The starting design is a nanobody modelled against an OsmC family peroxiredoxin from Acinetobacter nectaris. Every structure here, and every gain, loss or tie, is a computational estimate rather than a measurement.

Target sequence: MGAAHSACFSMALSLQLGEAGFTADAIDTEAAVTLSKDEKGFFIRQVHLTSHVKVKDLDDETFQKIATATKEGCPVSRLFNAEILLDAKLV

Starting nanobody: QVQLVESGGGLVRTGGSLRLSCAASGSDFVILGHKWYRQAPGLQREWIATIYLSNTVEYASSVEGRFTGSRENEETVYLYLNNLEPEDTAVYYCEVGAAFSTGGYWGQGTQVTVSS

Computed backbone of the complex, before any changes:
Amino acid sequence: MGAAHSACFSMALSLQLGEAGFTADAIDTEAAVTLSKDEKGFFIRQVHLTSHVKVKDLDDETFQKIATATKEGCPVSRLFNAEILLDAKLV
Amino acid sequence: QVQLVESGGGLVRTGGSLRLSCAASGSDFVILGHKWYRQAPGLQREWIATIYLSNTVEYASSVEGRFTGSRENEETVYLYLNNLEPEDTAVYYCEVGAAFSTGGYWGQGTQVTVSS
């Protein structure tokens, strides 16, 4: 599940950057999945996405706007009934 | 809610020039770029230029070399129409692309008429 989420985020971010006229040299995304337990068993409580992006000529403010929109708009993010956190950085 | 206003159209002689502008307002979304289209009566809407947020501009072959796009800021772009011909007569529309939007946002259009 985490690998699918990180792959979905990376693909979606690359597409959104492209629509804005930027081409990322690299996007490296990891997903940290936190499980919790209730009477029905384990469930996913949180997914923490960490994404490091190399892209020329893009200021941090604009990058953060696009990355946040991607976290919220990514199809896998919309499947989860869990908290989704994003730490996105230009490298 | 996005509001788009195209302006700058008018009547001009063959060989003349116009500057069109597209101003988008609405603070609830991330703008990725602006696209210009035109539609002559009875014809399909034709894409003519894309002005990306990065300030890269792409043109349709029909207008390349004659039309120039530029960006003032995140919300406002211009399209300079040079060496106009009667075949450029159309309503010119601006479309704003937003992140994860299923459809573009369009203005009312601005009429450009080029006389012989």
């Amino acid at each position: 599940m985490g690998a699918a989420h990180s792959a979905c985020f990376s693909m979606a971010l690359s597409l959104q950057l492209g629509e804005a006229g930027f081409t990322a040299d690299a996007i490296d995304t990891e997903a940290a999945v936190t499980l919790s337990k209730d009477e029905k068993g384990f469930f996913i409580r949180q997914v923490h996405l960490t994404s490091h992006v190399k892209v020329k000529d893009l200021d941090d403010e604009t990058f953060q706007k696009i990355a946040t929109a991607t976290k919220e708009g990514c199809p896998v993010s919309r499947l989860f009934n869990a908290e989704i956190l994003l730490d996105a950085k230009l490298v | 809610q996005v509001q788009l206003v195209e302006s700058g159209g008018g009547l001009v002689r063959t060989g003349g020039s116009l500057r069109l502008s597209c101003a988008a307002s609405g603070s609830d979304f991330v703008i990725l770029g602006h696209k210009w289209y035109r539609q002559a009566p009875g014809l399909q809407r034709e894409w003519i230029a894309t002005i990306y947020l990065s300030n890269t501009v792409e043109y349709a072959s029909s207008v390349e070399g004659r039309f120039t796009g530029s960006r003032e800021n995140e919300e406002t772009v211009y399209l300079y129409l040079n060496n106009l011909e009667p075949e450029d007569t159309a309503v010119y529309y601006c479309e704003v692309g937003a992140a994860f939007s299923t459809g573009g946002y369009w203005g009312q259009g601005t009429q450009v008429t080029v006389s012989s």

Residues are numbered sequentially along each chain, not by an antibody scheme. The nanobody sits on two helical stretches of the target and an adjoining loop. In CDR1, V30 rests against target K65, and L32 against target E19, A20 and I66. In CDR2, Y52 covers target E19, A20 and G21, while L53 and S54 make backbone-to-backbone hydrogen bonds with target A20. S54 also bonds to the backbone of target G21 and touches target F22. In CDR3, F100 lies against target Q16, A69, T70 and G73, its backbone hydrogen-bonded to that glutamine. Framework residue E74 forms a salt bridge with target K65.

Each step mutates the nanobody and is compared with the best design so far, initially this one.

Would a variant with Y52R and L53F be preferred over the starting design? No, the start is predicted to bind better. The variant cannot be placed reliably, so its contacts are unknown. One mutation puts a charge where a ring covers target E19 to G21, and the other adds bulk beside target A20. Either could be responsible.

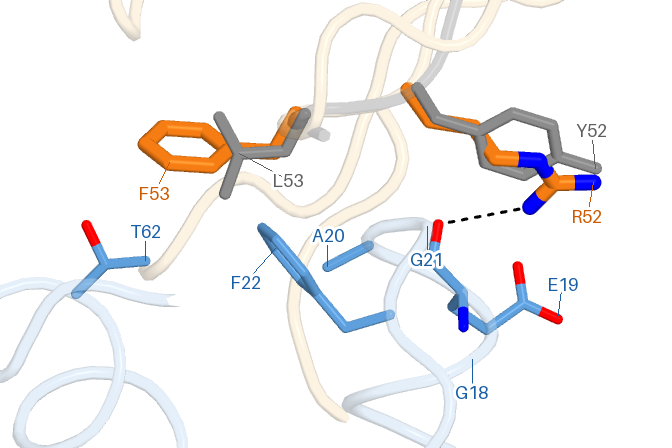
Y52R and L53F near target E19, A20 and G21, with old side chains in gray, new ones in orange and target residues in blue. These views use one predicted model apiece and draw its polar contacts as dashes; some don't hold up in repeat predictions, and the text doesn't count them.

Are L32W, Y52Q, S54N and A99E together likely to strengthen binding? No, they are predicted to weaken it greatly. No dependable binding mode emerges. The residues around target A20 change in size or polarity, and an acid replaces A99, which only grazes target Q16 and A69. Their effects cannot be separated.

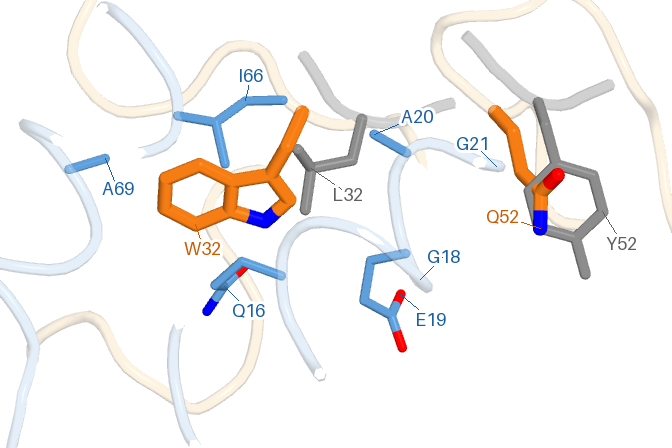
L32W and Y52Q, with target Q16, E19, A20, G21 and I66.

Does pairing L32Y with Y52M raise, lower or preserve binding? It roughly preserves predicted binding. Y32 keeps the leucine's partners and adds a hydrogen bond to target Q16, while M52 touches only target G21. Elsewhere, L53 reaches target F22, but E74 loses its salt bridge and F100 loses target A69. Gains and losses may cancel, and the starting design stays.

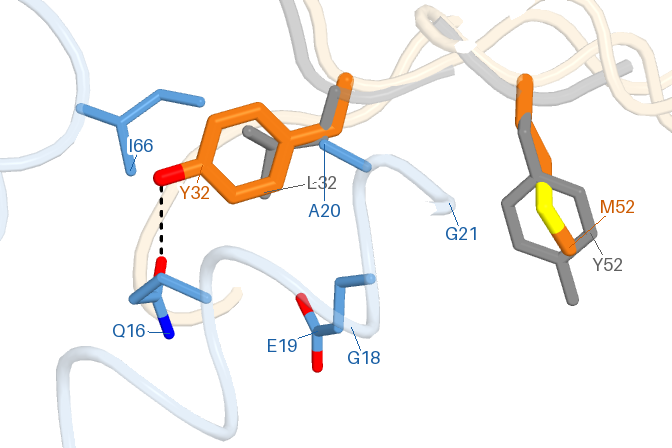
L32Y and Y52M beside target Q16, E19, A20, G21 and I66.

Does the L32I, L53S variant gain or lose affinity? It loses a great deal of predicted affinity, and its position on the target is uncertain. Isoleucine branches closer to the backbone than leucine and may fit differently between target A20 and I66. Serine gives up most of the nonpolar surface that L53 lays on target A20.

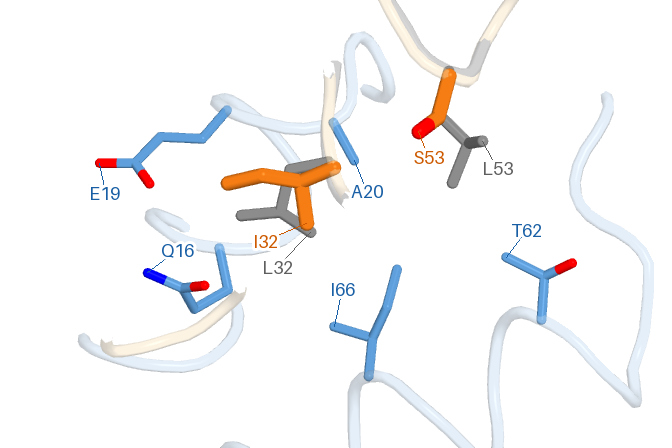
L32I and L53S among target E19, A20, T62 and I66.

Would L32T, Y52I, S54G and F100I make a preferred variant? No, the starting design is expected to bind far better. The model finds no trustworthy placement. Contact residues in all three CDRs shrink at once, including the ring against target T70 and G73. Lost surface is a plausible cause, but no single mutation can be blamed.

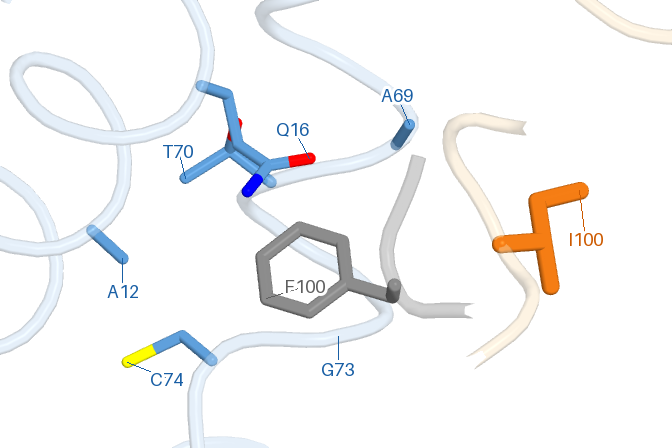
F100I near target Q16, A69, T70 and G73, with the variant laid onto the earlier design's pose.

Is Y52N likely to strengthen binding? No, it is predicted to weaken it. The variant has no well-defined position on the target. This lone mutation suggests that a short polar amide is a poor substitute for a ring lying over target E19, A20 and G21.

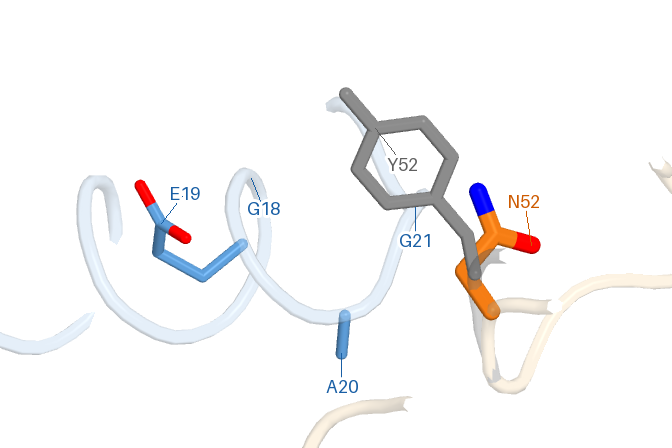
Y52N beside target G18, E19, A20 and G21.

Does S54F raise, lower or preserve binding? It lowers predicted binding sharply. The serine sits close against the target loop, hydrogen-bonding to the backbone of A20 and G21, and the variant cannot be docked with confidence. Phenylalanine has no hydroxyl to offer, and its nonpolar ring probably suits these exposed backbone groups poorly.

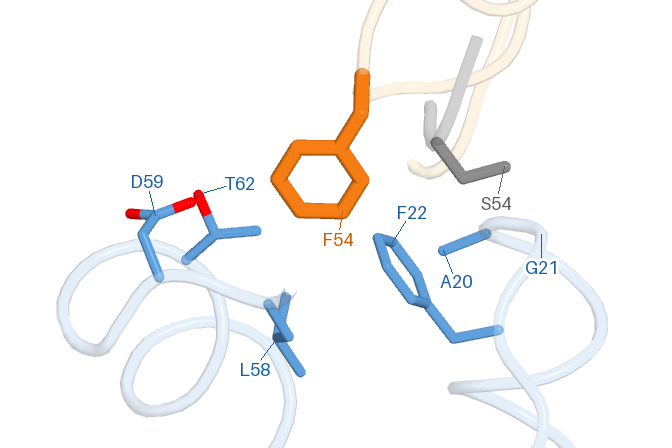
S54F near target A20, G21, F22 and T62.

Does the L32R, F100N variant gain or lose affinity? It suffers a large predicted loss. No convincing complex forms in the model. Both mutations replace hydrophobic contact residues, one beside target I66 and one beside target A69 and T70, with groups that are costly to bury. That may explain the loss, though neither is tested alone.

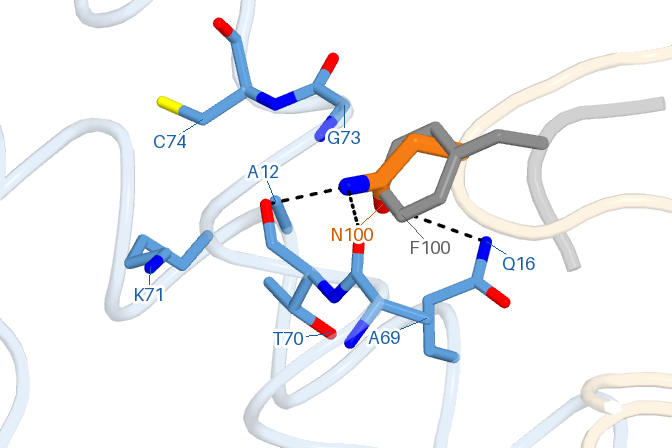
F100N among target Q16, A69, T70 and G73.

Would the Y52L variant be preferred over the starting design? No, the two are predicted to bind about equally, so the tyrosine stays. Leucine keeps the contact with target G21 and gives up E19 and A20. Set beside Y52N, this suggests that nonpolar cover of the glycine matters more than the ring itself.

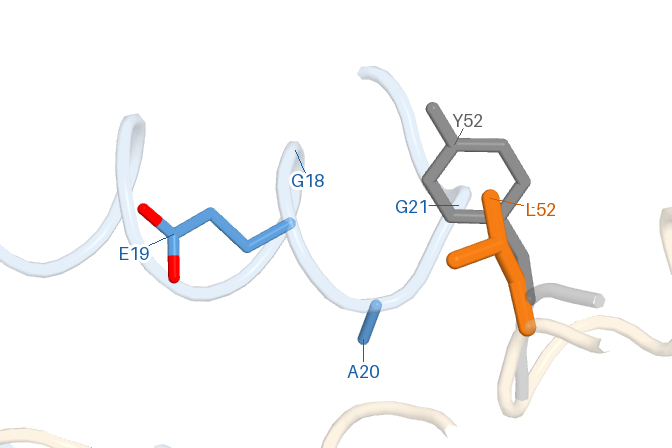
Y52L next to target E19, A20 and G21.

Is F100M likely to strengthen binding? Yes, it is predicted to, and this becomes the best design so far. Methionine keeps the backbone hydrogen bond to target Q16 and the contacts with Q16, T70 and G73, while trading target A69 for A12. Its flexible nonpolar chain may settle between the helices better than a rigid ring.

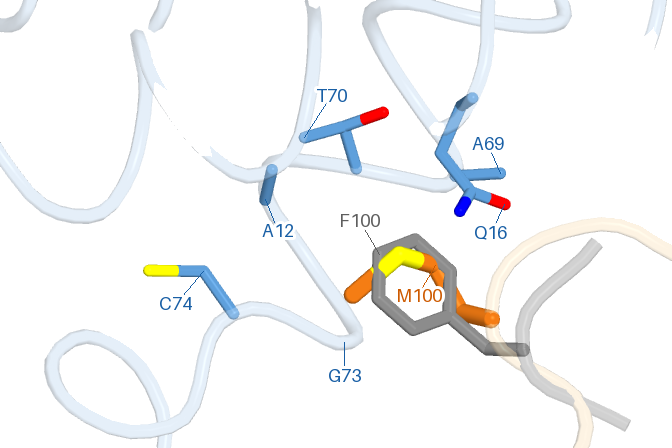
F100M with target A12, Q16, A69, T70 and G73.

Do L32I, Y52L, S54V and T56I raise, lower or preserve binding? They lower it greatly in the prediction, leaving the placement unresolved. Y52L alone is neutral in the earlier background, and T56 only brushes target G21. Suspicion therefore falls on the loss of the S54 hydroxyl or the reshaping of L32, which now also touches target Q16.

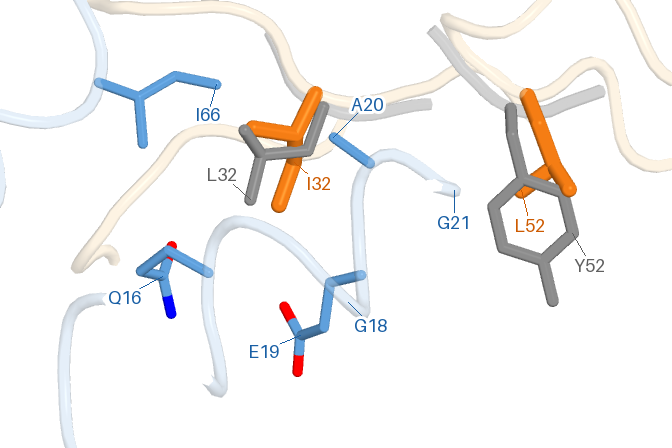
L32I and Y52L near target Q16, E19, A20, G21 and I66.

Does the L32F, A98I variant gain or lose affinity? It loses heavily in predicted affinity. Yet F32 keeps target Q16, E19, A20 and I66, and L53 gains target T62. The new isoleucine makes no lasting contact, where A98 only skims target Q16. These contacts do not explain so large a drop.

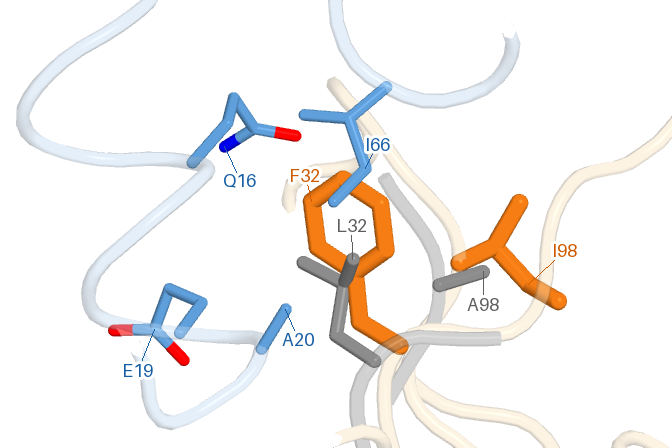
L32F and A98I beside target Q16, E19, A20 and I66.

Would a variant with F29T and G33K be preferred over the best design so far? Yes, it is predicted to bind better, and both mutations carry forward. Neither original residue holds a steady contact with the target. Now T29 rests on target A69, K33 forms a salt bridge with target E19, and V30 extends to target I66. CDR1 thus engages both helices more fully, though the credit cannot be divided between the mutations.

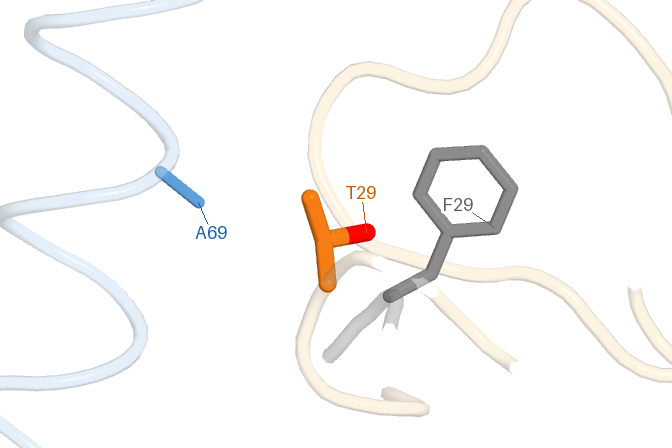
F29T beside target A69.

Is T102R likely to strengthen binding? No, its predicted effect is about neutral, and it is not kept. Neither threonine nor arginine at this CDR3 position engages the target consistently, so the added charge appears to have no partner there.

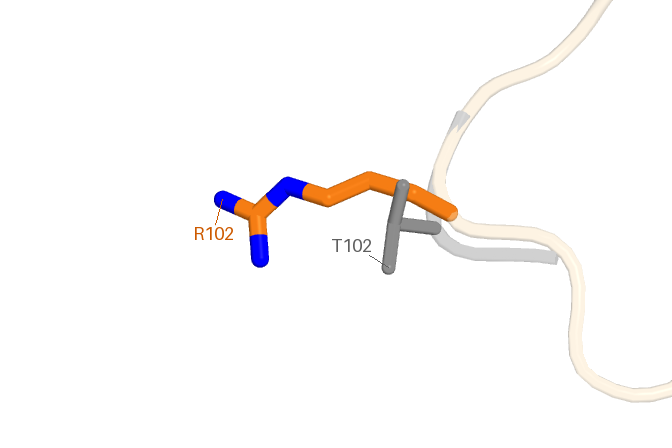
T102R, with no target residue close enough to be drawn.

Do N55H, T56R, G97H and T102R together raise, lower or preserve binding? They raise predicted binding, and all four enter the best design so far. R56 only grazes target G21, as the threonine does, and the other positions make no steady contact before or after. The contacts leave the gain unexplained. Loop shape or overall charge might contribute, although T102R alone makes little difference.

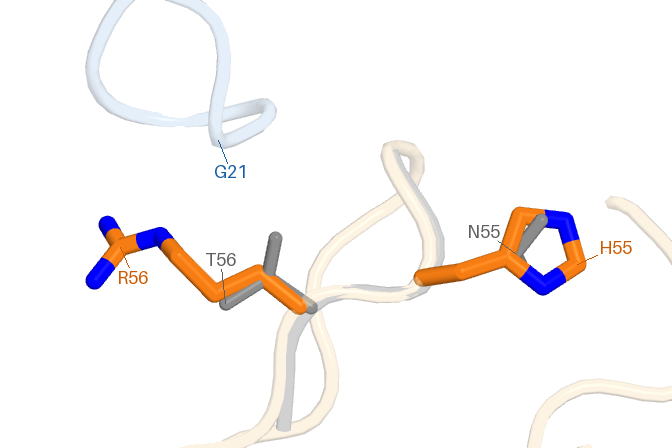
T56R and N55H near target G21.

Does the V30W variant gain or lose affinity? It loses predicted affinity. Valine touches both target K65 and I66, whereas tryptophan keeps only K65, and the salt bridge from nanobody E74 to that lysine disappears. The large ring may crowd the lysine away from its partner, so a compact residue seems better suited.

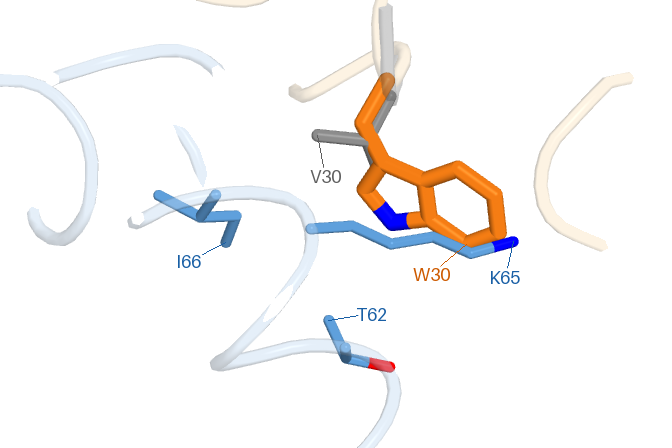
V30W against target T62, K65 and I66.

Would the L32N, S54L variant be preferred over the best design so far? No, it is predicted to bind far more weakly. Its orientation on the target cannot be established. The pair reverses the local chemistry, putting a polar amide by target A20 and I66 and a hydrophobic chain where serine bonds to the target backbone. Either mismatch could matter.

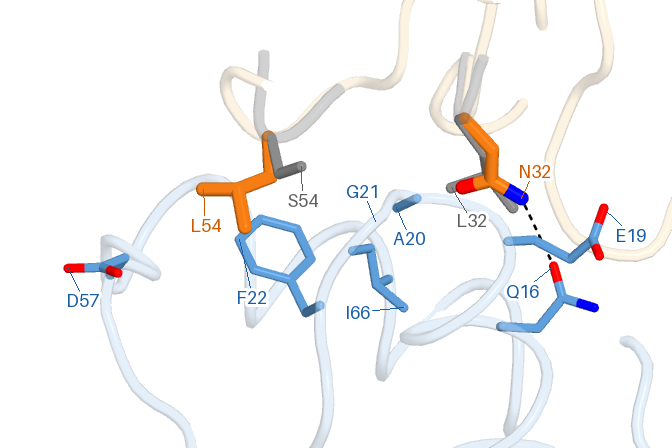
S54L and L32N with target E19, A20, G21, F22 and I66.

Are T29R, K33Y, S54I and R56L likely to strengthen binding? No, a steep drop is predicted, with no reliable model of the complex. The variant removes the charge that pairs with target E19 and the hydroxyl beside target G21. It also puts a long charged chain by target A69 and a leucine at the CDR2 fringe. Several causes are possible.

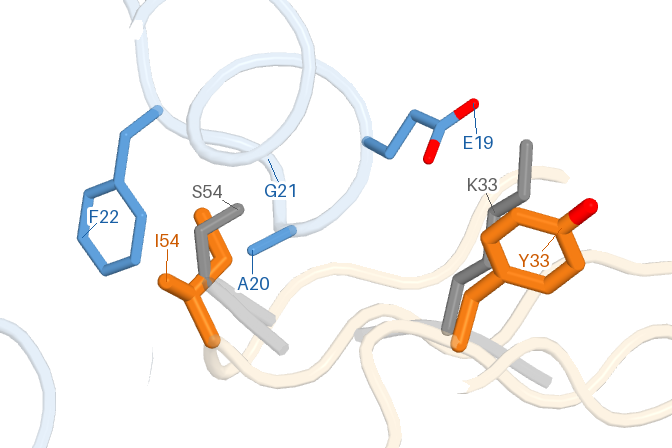
S54I and K33Y near target E19, A20, G21 and F22.

Does combining Y52V with S54H raise, lower or preserve binding? It lowers predicted binding. V52 keeps target A20 and G21 but loses E19. H54 retains the backbone bond to target A20, still touches G21 and F22, and reaches target D57, so a larger residue can fit here. It loses the serine's hydrogen bond to target G21, however, and a new one from R56 to that backbone apparently does not make up for the pair's losses.

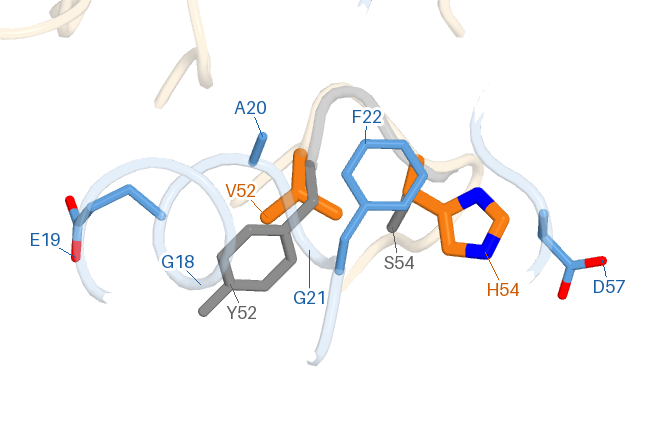
S54H and Y52V among target E19, A20, G21, F22 and D57.

The best design overall carries F29T, G33K, N55H, T56R, G97H, F100M and T102R. It is predicted to bind far better than the start, with moderate confidence in its modelled interface.

Final nanobody: QVQLVESGGGLVRTGGSLRLSCAASGSDTVILKHKWYRQAPGLQREWIATIYLSHRVEYASSVEGRFTGSRENEETVYLYLNNLEPEDTAVYYCEVHAAMSRGGYWGQGTQVTVSS

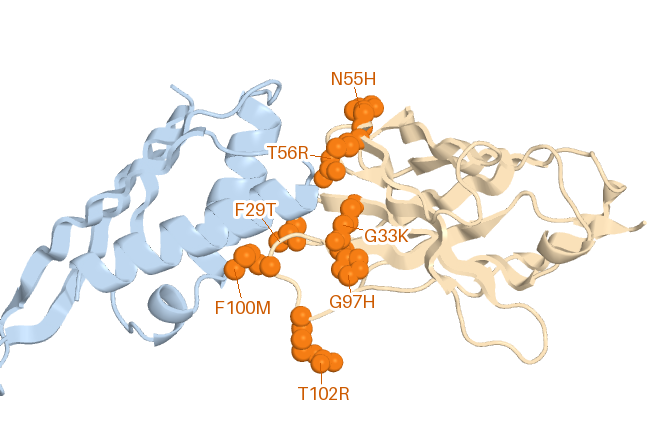
The whole final complex, with the target in pale blue, the nanobody in pale orange and the side chains that differ from the start as orange spheres.

For this target, the predictions favor nonpolar cover of the two helices, held by a few polar links. Nanobody position 100 does best with methionine, lying against target A12, Q16, T70 and G73. Position 32 is safest as leucine, spanning target Q16, E19, A20 and I66, though tyrosine is tolerated alongside Y52M. Position 30 suits a compact valine, leaving E74 paired with target K65. Threonine at 29 and lysine at 33 are favored together, reaching target A69 and E19.

At the target's A20 to F22 turn, the predictions favor tyrosine or leucine at nanobody position 52, the original leucine at 53, and serine at 54 with its hydrogen bonds to the target backbone. The mutations at 55, 56, 97 and 102 help only as a tested group, with no clear contact to imitate. The changes to avoid are asparagine at 52, tryptophan at 30 and phenylalanine at 54. Every other variant that replaces S54 also fares worse in the predictions, although always with additional mutations present.